Minibinder mutants against a LAGLIDADG homing endonuclease domain protein

The target is a homing endonuclease LAGLIDADG domain-containing protein.

Target sequence: MEKWKGVIISESLKEPSIINKFHVYKVKVSKNEHDIDKYGNKGRWHLYWVYATKKQIEDLKRCIKQKWYVHFWQKNKIIAVFYGKSFEFLTDKKQTWKSVLKYGISIGIKEEQLDFPIE

Starting binder sequence: VSKLRLNSIHEYEVDGKPIYQVQLFDENTGRLKVFVFDTEEYEEFLKNYKPDEESLERFLEEVKSQ

All structures and binding outcomes here are computed, and none has been measured.

Tyr12Phe + Glu13Tyr + Phe35Met is worth a look, because it is predicted to impair binding severely relative to the starting binder, the first baseline. In the baseline, Tyr12 on the binder's first strand hydrogen bonds to target Ser10 and Tyr48 and rests against target Ser10 and His46. Its neighbor Glu13 only grazes target Glu11, and Phe35 on the third strand lies against target Asn20. The mutant cannot be placed reliably on the target. Phenylalanine lacks the tyrosine hydroxyl, which is a plausible cause, though the other swaps may contribute.

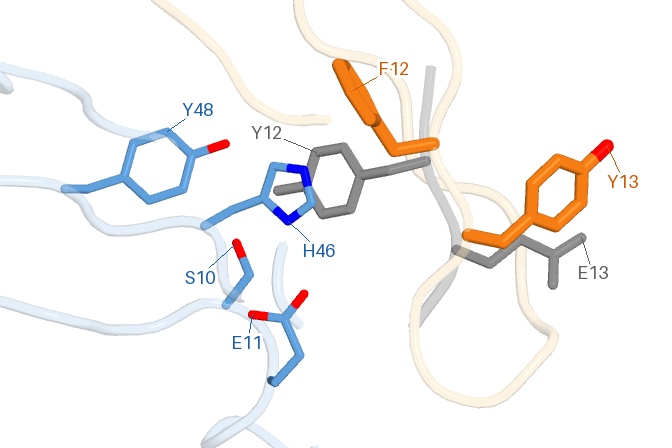
Tyr12Phe and Glu13Tyr laid onto the baseline pose, with old side chains in gray, new ones in orange, and target Ser10, Glu11, His46 and Tyr48 in blue. The close-ups each come from a single predicted structure, whose polar contacts are dashed; the description keeps to bonds found in a majority of the models.

Flag on Leu32Glu + Pro51Lys: predicted affinity gain. Binder position 32 is on the third strand and position 51 is in the first helix, and neither keeps a contact with the target before or after, so the interface does not explain the gain. Charged side chains generally suit exposed sites, and lysine fits a helix better than proline does, so the benefit may lie in the binder's own fold. Both swaps join the baseline.

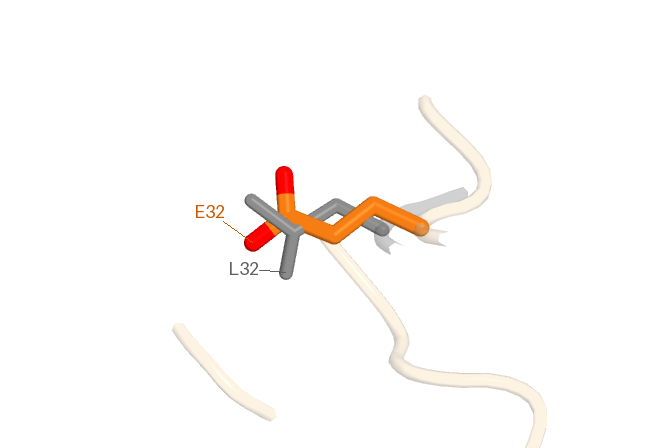
Leu32Glu, with no target residue near enough to be drawn.

The Val34Met + Phe35His + Val36Thr mutant is expected to bind far less avidly than the baseline. These swaps rewrite a stretch of the binder's third strand, where Val34 sits against target Val24, Val27 and Tyr48, and Phe35 against target Asn20. Binder Val36 nestles among target Pro16, Ile19 and Tyr48, with a backbone hydrogen bond to target Asn20. No dependable binding mode emerges for the mutant. Added length and polarity probably fit this largely nonpolar patch poorly.

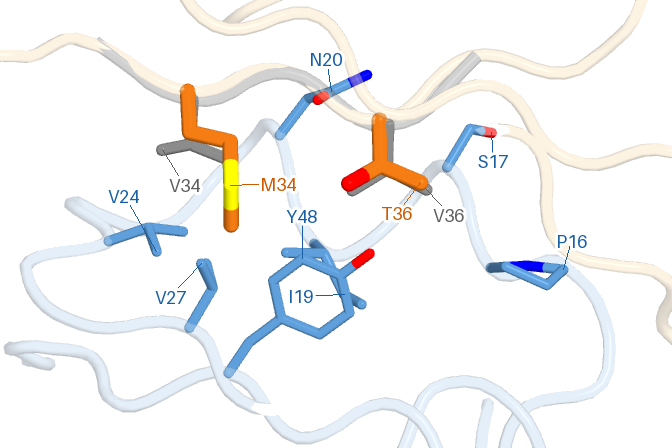
Val36Thr and Val34Met laid onto the baseline pose, with target Pro16, Ile19, Asn20, Val24, Val27 and Tyr48.

If Glu13Arg + Asp38Asn + Ser55Ala is made, the binder is predicted to bind better. Binder Arg13 only skims target Glu11, as the glutamate does, and position 55 in the second helix stays off the target. In a binder loop, Asp38 has no lasting contact, whereas Asn38 brushes target Glu15 and Ser17. Asp38 is close to target Glu15 in the starting complex, so removing negative charge near the target's glutamates may ease repulsion, although no swap is tested alone. All three are carried forward.

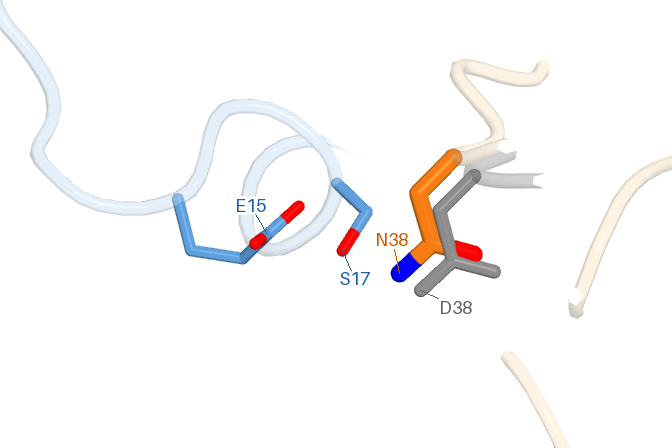
Asp38Asn beside target Glu15 and Ser17.

Phe35Leu + Glu41His is worth a look, because it leaves modelled binding about where it is. Binder Leu35 makes lighter contact with target Asn20 than the phenylalanine does, and His41 in the first helix gives up the glutamate's hydrogen bond to target Ser17. Elsewhere, binder Lys64 loses its hydrogen bonds to the backbone of target Asn20 and Phe22, while binder Val14 settles against target Ser10. Either the lost contacts are worth little here or the changes offset each other. The baseline is unchanged.

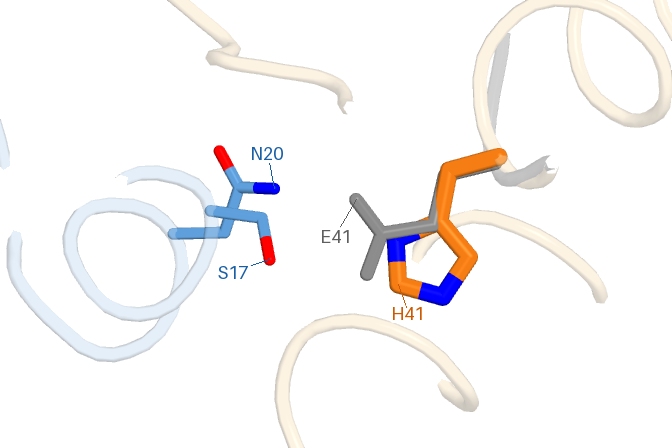
Glu41His with target Ser17 and Asn20.

Flag on Gly16Ser + Phe35Val: predicted affinity loss. Gly16, in a binder loop, has a faint contact with target Tyr39 that serine does not keep. Binder Val35 scarcely reaches target Asn20, and binder Lys64 loses its bond to the backbone of target Phe22, although binder Val14 again meets target Ser10. The tolerated Leu35 mutant shows much the same changes, so contacts alone do not explain the loss. Valine may be too short, or the loop may need glycine's flexibility more than it gains from a polar serine.

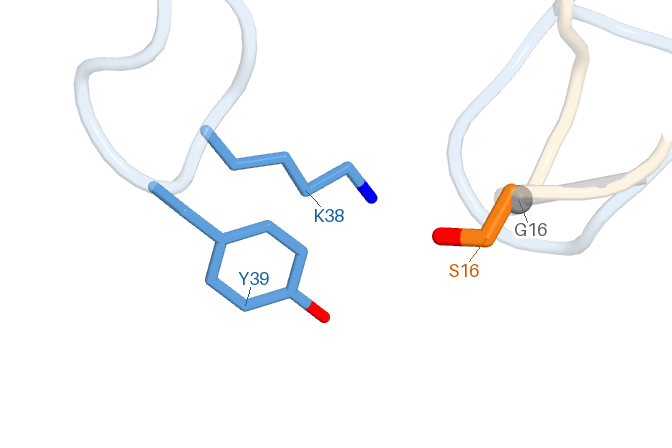
Gly16Ser with target Lys38 and Tyr39.

The His10Ser + Arg13Lys + Phe37Gln mutant is computed to bind less avidly than the baseline. On the binder's first strand, His10 hydrogen bonds to target His46, and the shorter serine loses touch with the target. Binder Lys13 keeps the charge and the glancing contact with target Glu11. On the third strand, Gln37 brushes target Ser17 and Asn20 just as phenylalanine does. Binder Val14 gains contact with target Ser10, but this does not compensate. The cost may come from the smaller residue at 10 or from losing a ring at 37 that could support the fold.

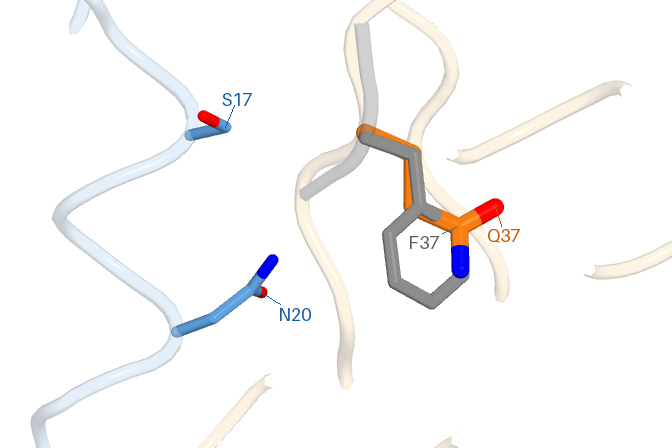
Phe37Gln with target Ser17 and Asn20.

If Asp15Glu + Ile19Trp is made, the binder is expected to bind worse. Binder loop position 15 keeps its salt bridge to target Lys65 with either acid. On the second strand, Ile19 rests on target Pro16, while tryptophan spreads across target Glu15, Pro16 and Ser17. A wider footprint is therefore no guarantee of a better design. The large ring may sit poorly against these polar neighbors, or the longer acid may make a less favorable bridge.

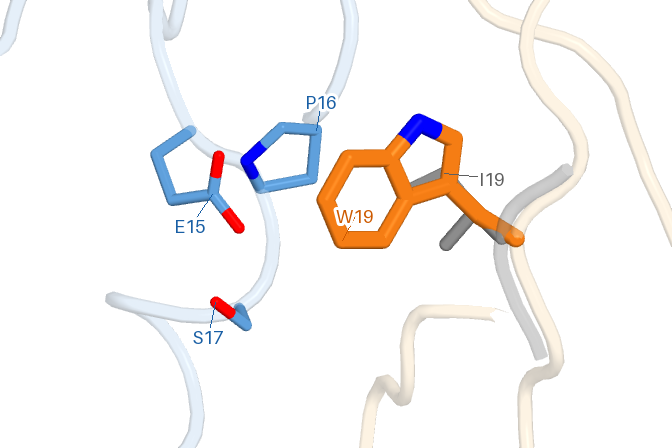
Ile19Trp with target Glu15, Pro16 and Ser17.

His10Glu + Gln21Glu + Asn38Thr is worth a look, because it hardly moves predicted binding. Binder Glu10 trades the hydrogen bond to target His46 for light contact with target Val29 and His46. On the second strand, Glu21 both hydrogen bonds to and leans on target Tyr48, as glutamine does. Binder Thr38 keeps the slight contact with target Glu15 and Ser17. This suggests that the histidine's bond is dispensable and that position 21 accepts an acid of similar shape. The swaps are not kept.

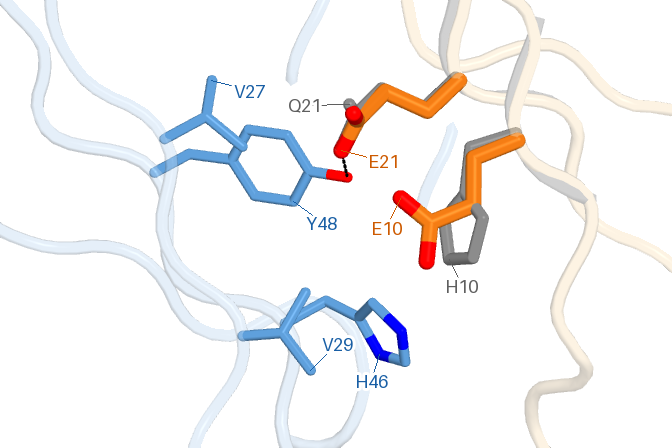
Gln21Glu and His10Glu with target Val27, Val29, His46 and Tyr48.

Flag on Tyr12Leu + Phe35Glu + Glu41Gln: large predicted affinity loss. The mutant has no trustworthy placement, so its contacts are unknown. Leucine cannot supply the hydrogen bonds from binder Tyr12 to target Ser10 and Tyr48, and glutamate puts a charge where a ring covers target Asn20. Glutamine at binder position 41 could in principle still bond to target Ser17, making it the least likely cause.

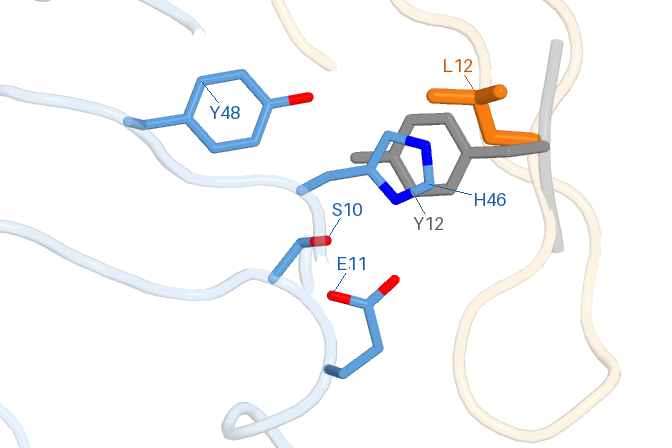
Tyr12Leu laid onto the baseline pose, with target Ser10, Glu11, His46 and Tyr48.

The Phe35Tyr + Val36Arg + Lys64Glu mutant is predicted to bind far less avidly than the baseline. It yields no convincing complex. Arginine brings a long, charged chain to the spot where binder Val36 fits against target Pro16, Ile19 and Tyr48. In the binder's second helix, glutamate cannot donate the hydrogen bonds that Lys64 makes to the backbone of target Asn20 and Phe22. Tyrosine adds a hydroxyl to the ring next to target Asn20. Crowding by arginine is a likely problem, but it is not isolated here.

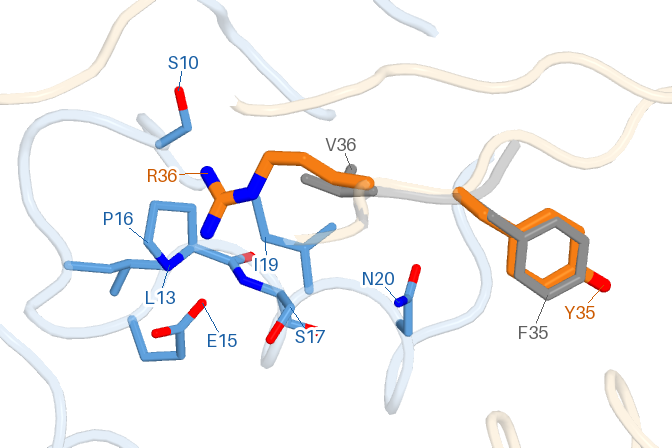
Val36Arg and Phe35Tyr laid onto the baseline pose, with target residues including Leu13, Pro16, Ile19 and Asn20.

If Phe37Val + Glu41His + Lys64Leu is made, modelled binding becomes much worse. Binder Val37 and His41 both lose touch with the target around Ser17, and Leu64 lies against target Asn20 without lysine's hydrogen bonds. Binder Phe35 and Val63 also stop packing against target Asn20, so this whole side seems to loosen. Since the Phe35Leu + Glu41His mutant tolerates both His41 and the loss of the Lys64 bonds, the wider loss of packing is the likelier explanation.

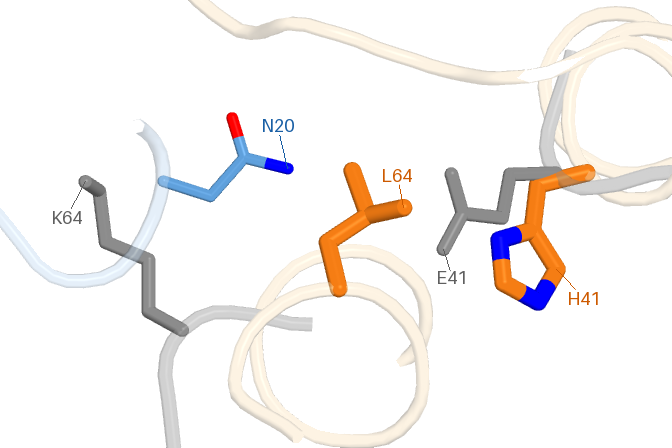
Lys64Leu and Glu41His with target Asn20, the baseline binder laid onto the mutant's pose.

Tyr12His + Glu41Tyr + Lys64His is worth a look, because it sharply impairs computed binding. Binder His12 still rests on target His46 but loses the hydrogen bonds to target Ser10 and Tyr48, along with the packing against that serine. Binder Tyr41 makes no lasting contact, and His64 bonds to the backbone of target Asn20 but not Phe22. Histidine appears too short to do tyrosine's whole job at position 12, though all three swaps remove something.

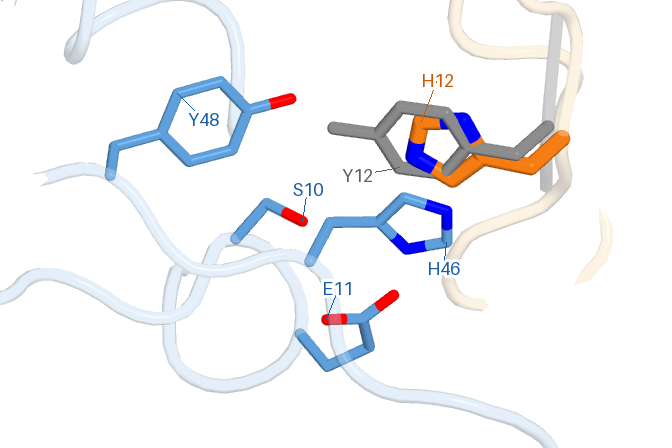
Tyr12His with target Ser10, Glu11, His46 and Tyr48.

Flag on Tyr12Thr + Ile19Lys: steep drop in predicted affinity. The mutant's position on the target is uncertain. Threonine has a hydroxyl, but lacks the ring and reach with which binder Tyr12 engages target Ser10, His46 and Tyr48. Lysine introduces a charge where binder Ile19 offers a nonpolar surface to target Pro16. Either change could account for the drop.

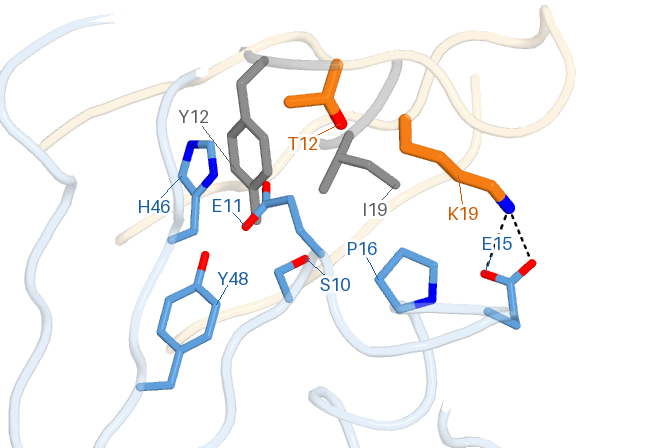
Tyr12Thr and Ile19Lys with target Ser10, Glu11, Glu15, Pro16, His46 and Tyr48.

The Asn7Val + Gly16Leu + Glu41Leu mutant is expected to bind more avidly than the baseline. Binder position 7, on the first strand, stays clear of the target, and Leu16 drops the faint contact with target Tyr39. Binder Leu41 exchanges the hydrogen bond to target Ser17 for light contact with target Ser17 and Asn20. Binder Val14 gains packing against target Ser10, but it does so in poorer mutants too, so the contacts leave the gain unexplained. Valine suits strands and leucine suits helices, which may steady the fold, and glycine is evidently not required at 16. All three swaps enter the baseline.

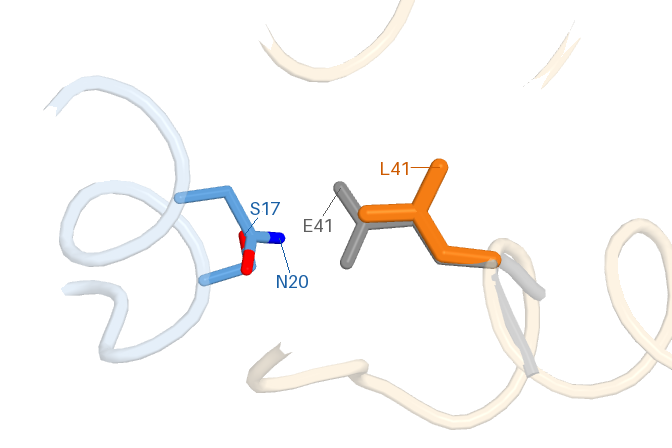
Glu41Leu with target Ser17 and Asn20.

If Gln21Trp + Lys64Tyr + Gln66Tyr is made, the binder is predicted to bind far worse. Binder Trp21 leaves target Tyr48, glutamine's hydrogen bond partner, and lies on target Val27, Val29 and His46. Binder Tyr64 leans on target Asn20 without bonding to the backbone, and Tyr66 at the binder's C terminus makes firmer contact with target Lys21. Binder Val36 picks up target Ser17, while binder Val14 loses target Ser10. The added aromatic bulk seems a poor substitute for well-placed polar side chains.

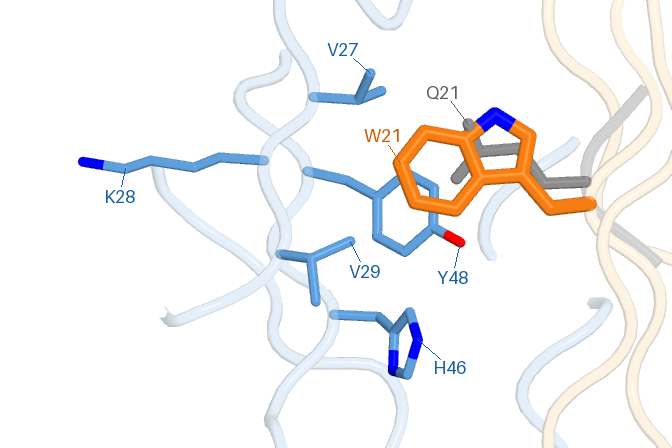
Gln21Trp with target Val27, Lys28, Val29, His46 and Tyr48.

His10Asn + Asn38Gln + Gln66Trp is worth a look, because it greatly weakens predicted binding. In this baseline, binder His10 only grazes target Val29 and His46, and asparagine loses even that. Binder Asn38 now hydrogen bonds to target Glu15, which the longer glutamine merely brushes. Binder Trp66 gains a backbone hydrogen bond with target Lys21, but Lys64 loses its bond to target Asn20 and Val14 slips off target Ser10. Several small disturbances may be adding up.

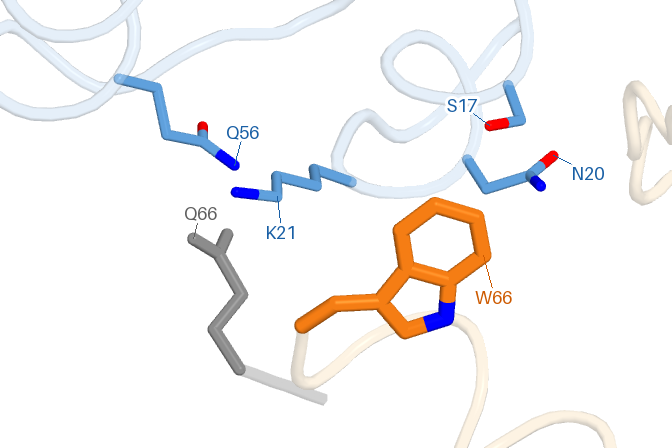
Gln66Trp with target Ser17, Asn20, Lys21 and Gln56.

Flag on Phe35Ser + Val36Ser + Leu41Met: major loss of modelled affinity. No reliable bound arrangement is found. The serines remove most of the surface that binder Phe35 presents to target Asn20 and that binder Val36 presents to target Pro16, Ile19 and Tyr48. Methionine is a mild change at a position in only light contact, so the stripped third strand is the more probable cause.

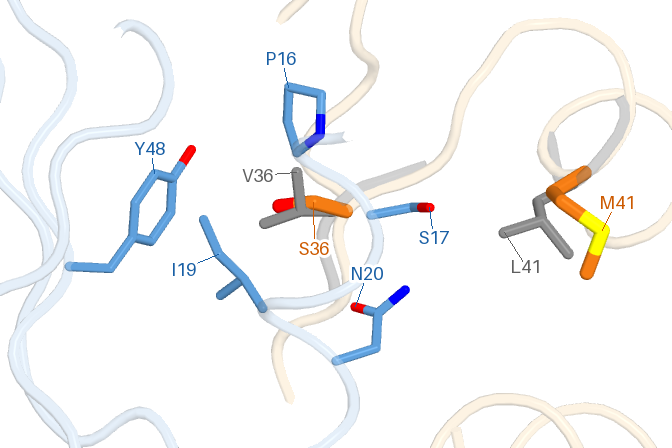
Val36Ser and Leu41Met laid onto the baseline pose, with target Pro16, Ser17, Ile19, Asn20 and Tyr48.

The best design carries Asn7Val + Glu13Arg + Gly16Leu + Leu32Glu + Asp38Asn + Glu41Leu + Pro51Lys + Ser55Ala. It is predicted to bind far better than the starting binder, and its interface is modelled with confidence.

Final binder sequence: VSKLRLVSIHEYRVDLKPIYQVQLFDENTGREKVFVFNTELYEEFLKNYKKDEEALERFLEEVKSQ

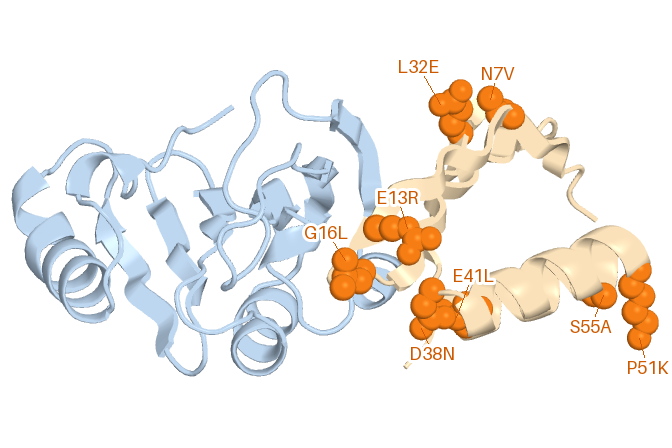
The final complex, with the target in pale blue, the binder in pale orange and the side chains that differ from the start as orange spheres.

The predictions favor a binder that keeps its central strand contacts and changes around them. Binder position 12 wants tyrosine, whose ring and hydroxyl together serve target Ser10, His46 and Tyr48. Compact nonpolar side chains at binder positions 14, 19, 34 and 36 cover target Pro16, Ile19, Val24, Val27 and Tyr48, while binder Phe35 and Val63 lie against target Asn20, with leucine tolerated at 35 in one mutant. The favored polar partners are binder Asp15 for target Lys65, glutamine or glutamate at binder position 21 for target Tyr48, a small neutral residue such as binder Asn38 for target Glu15, and binder Lys64 for the backbone of target Asn20 and Phe22.

Predicted gains come with less negative charge near target Glu11 and Glu15 and with peripheral swaps that may support the fold. The predictions argue against replacing binder Tyr12, Val36 or Lys64, putting polar residues at 35, shrinking Phe37, or placing tryptophan at 19 or 21. Every mutant combines several swaps, so these preferences for single positions remain inferences.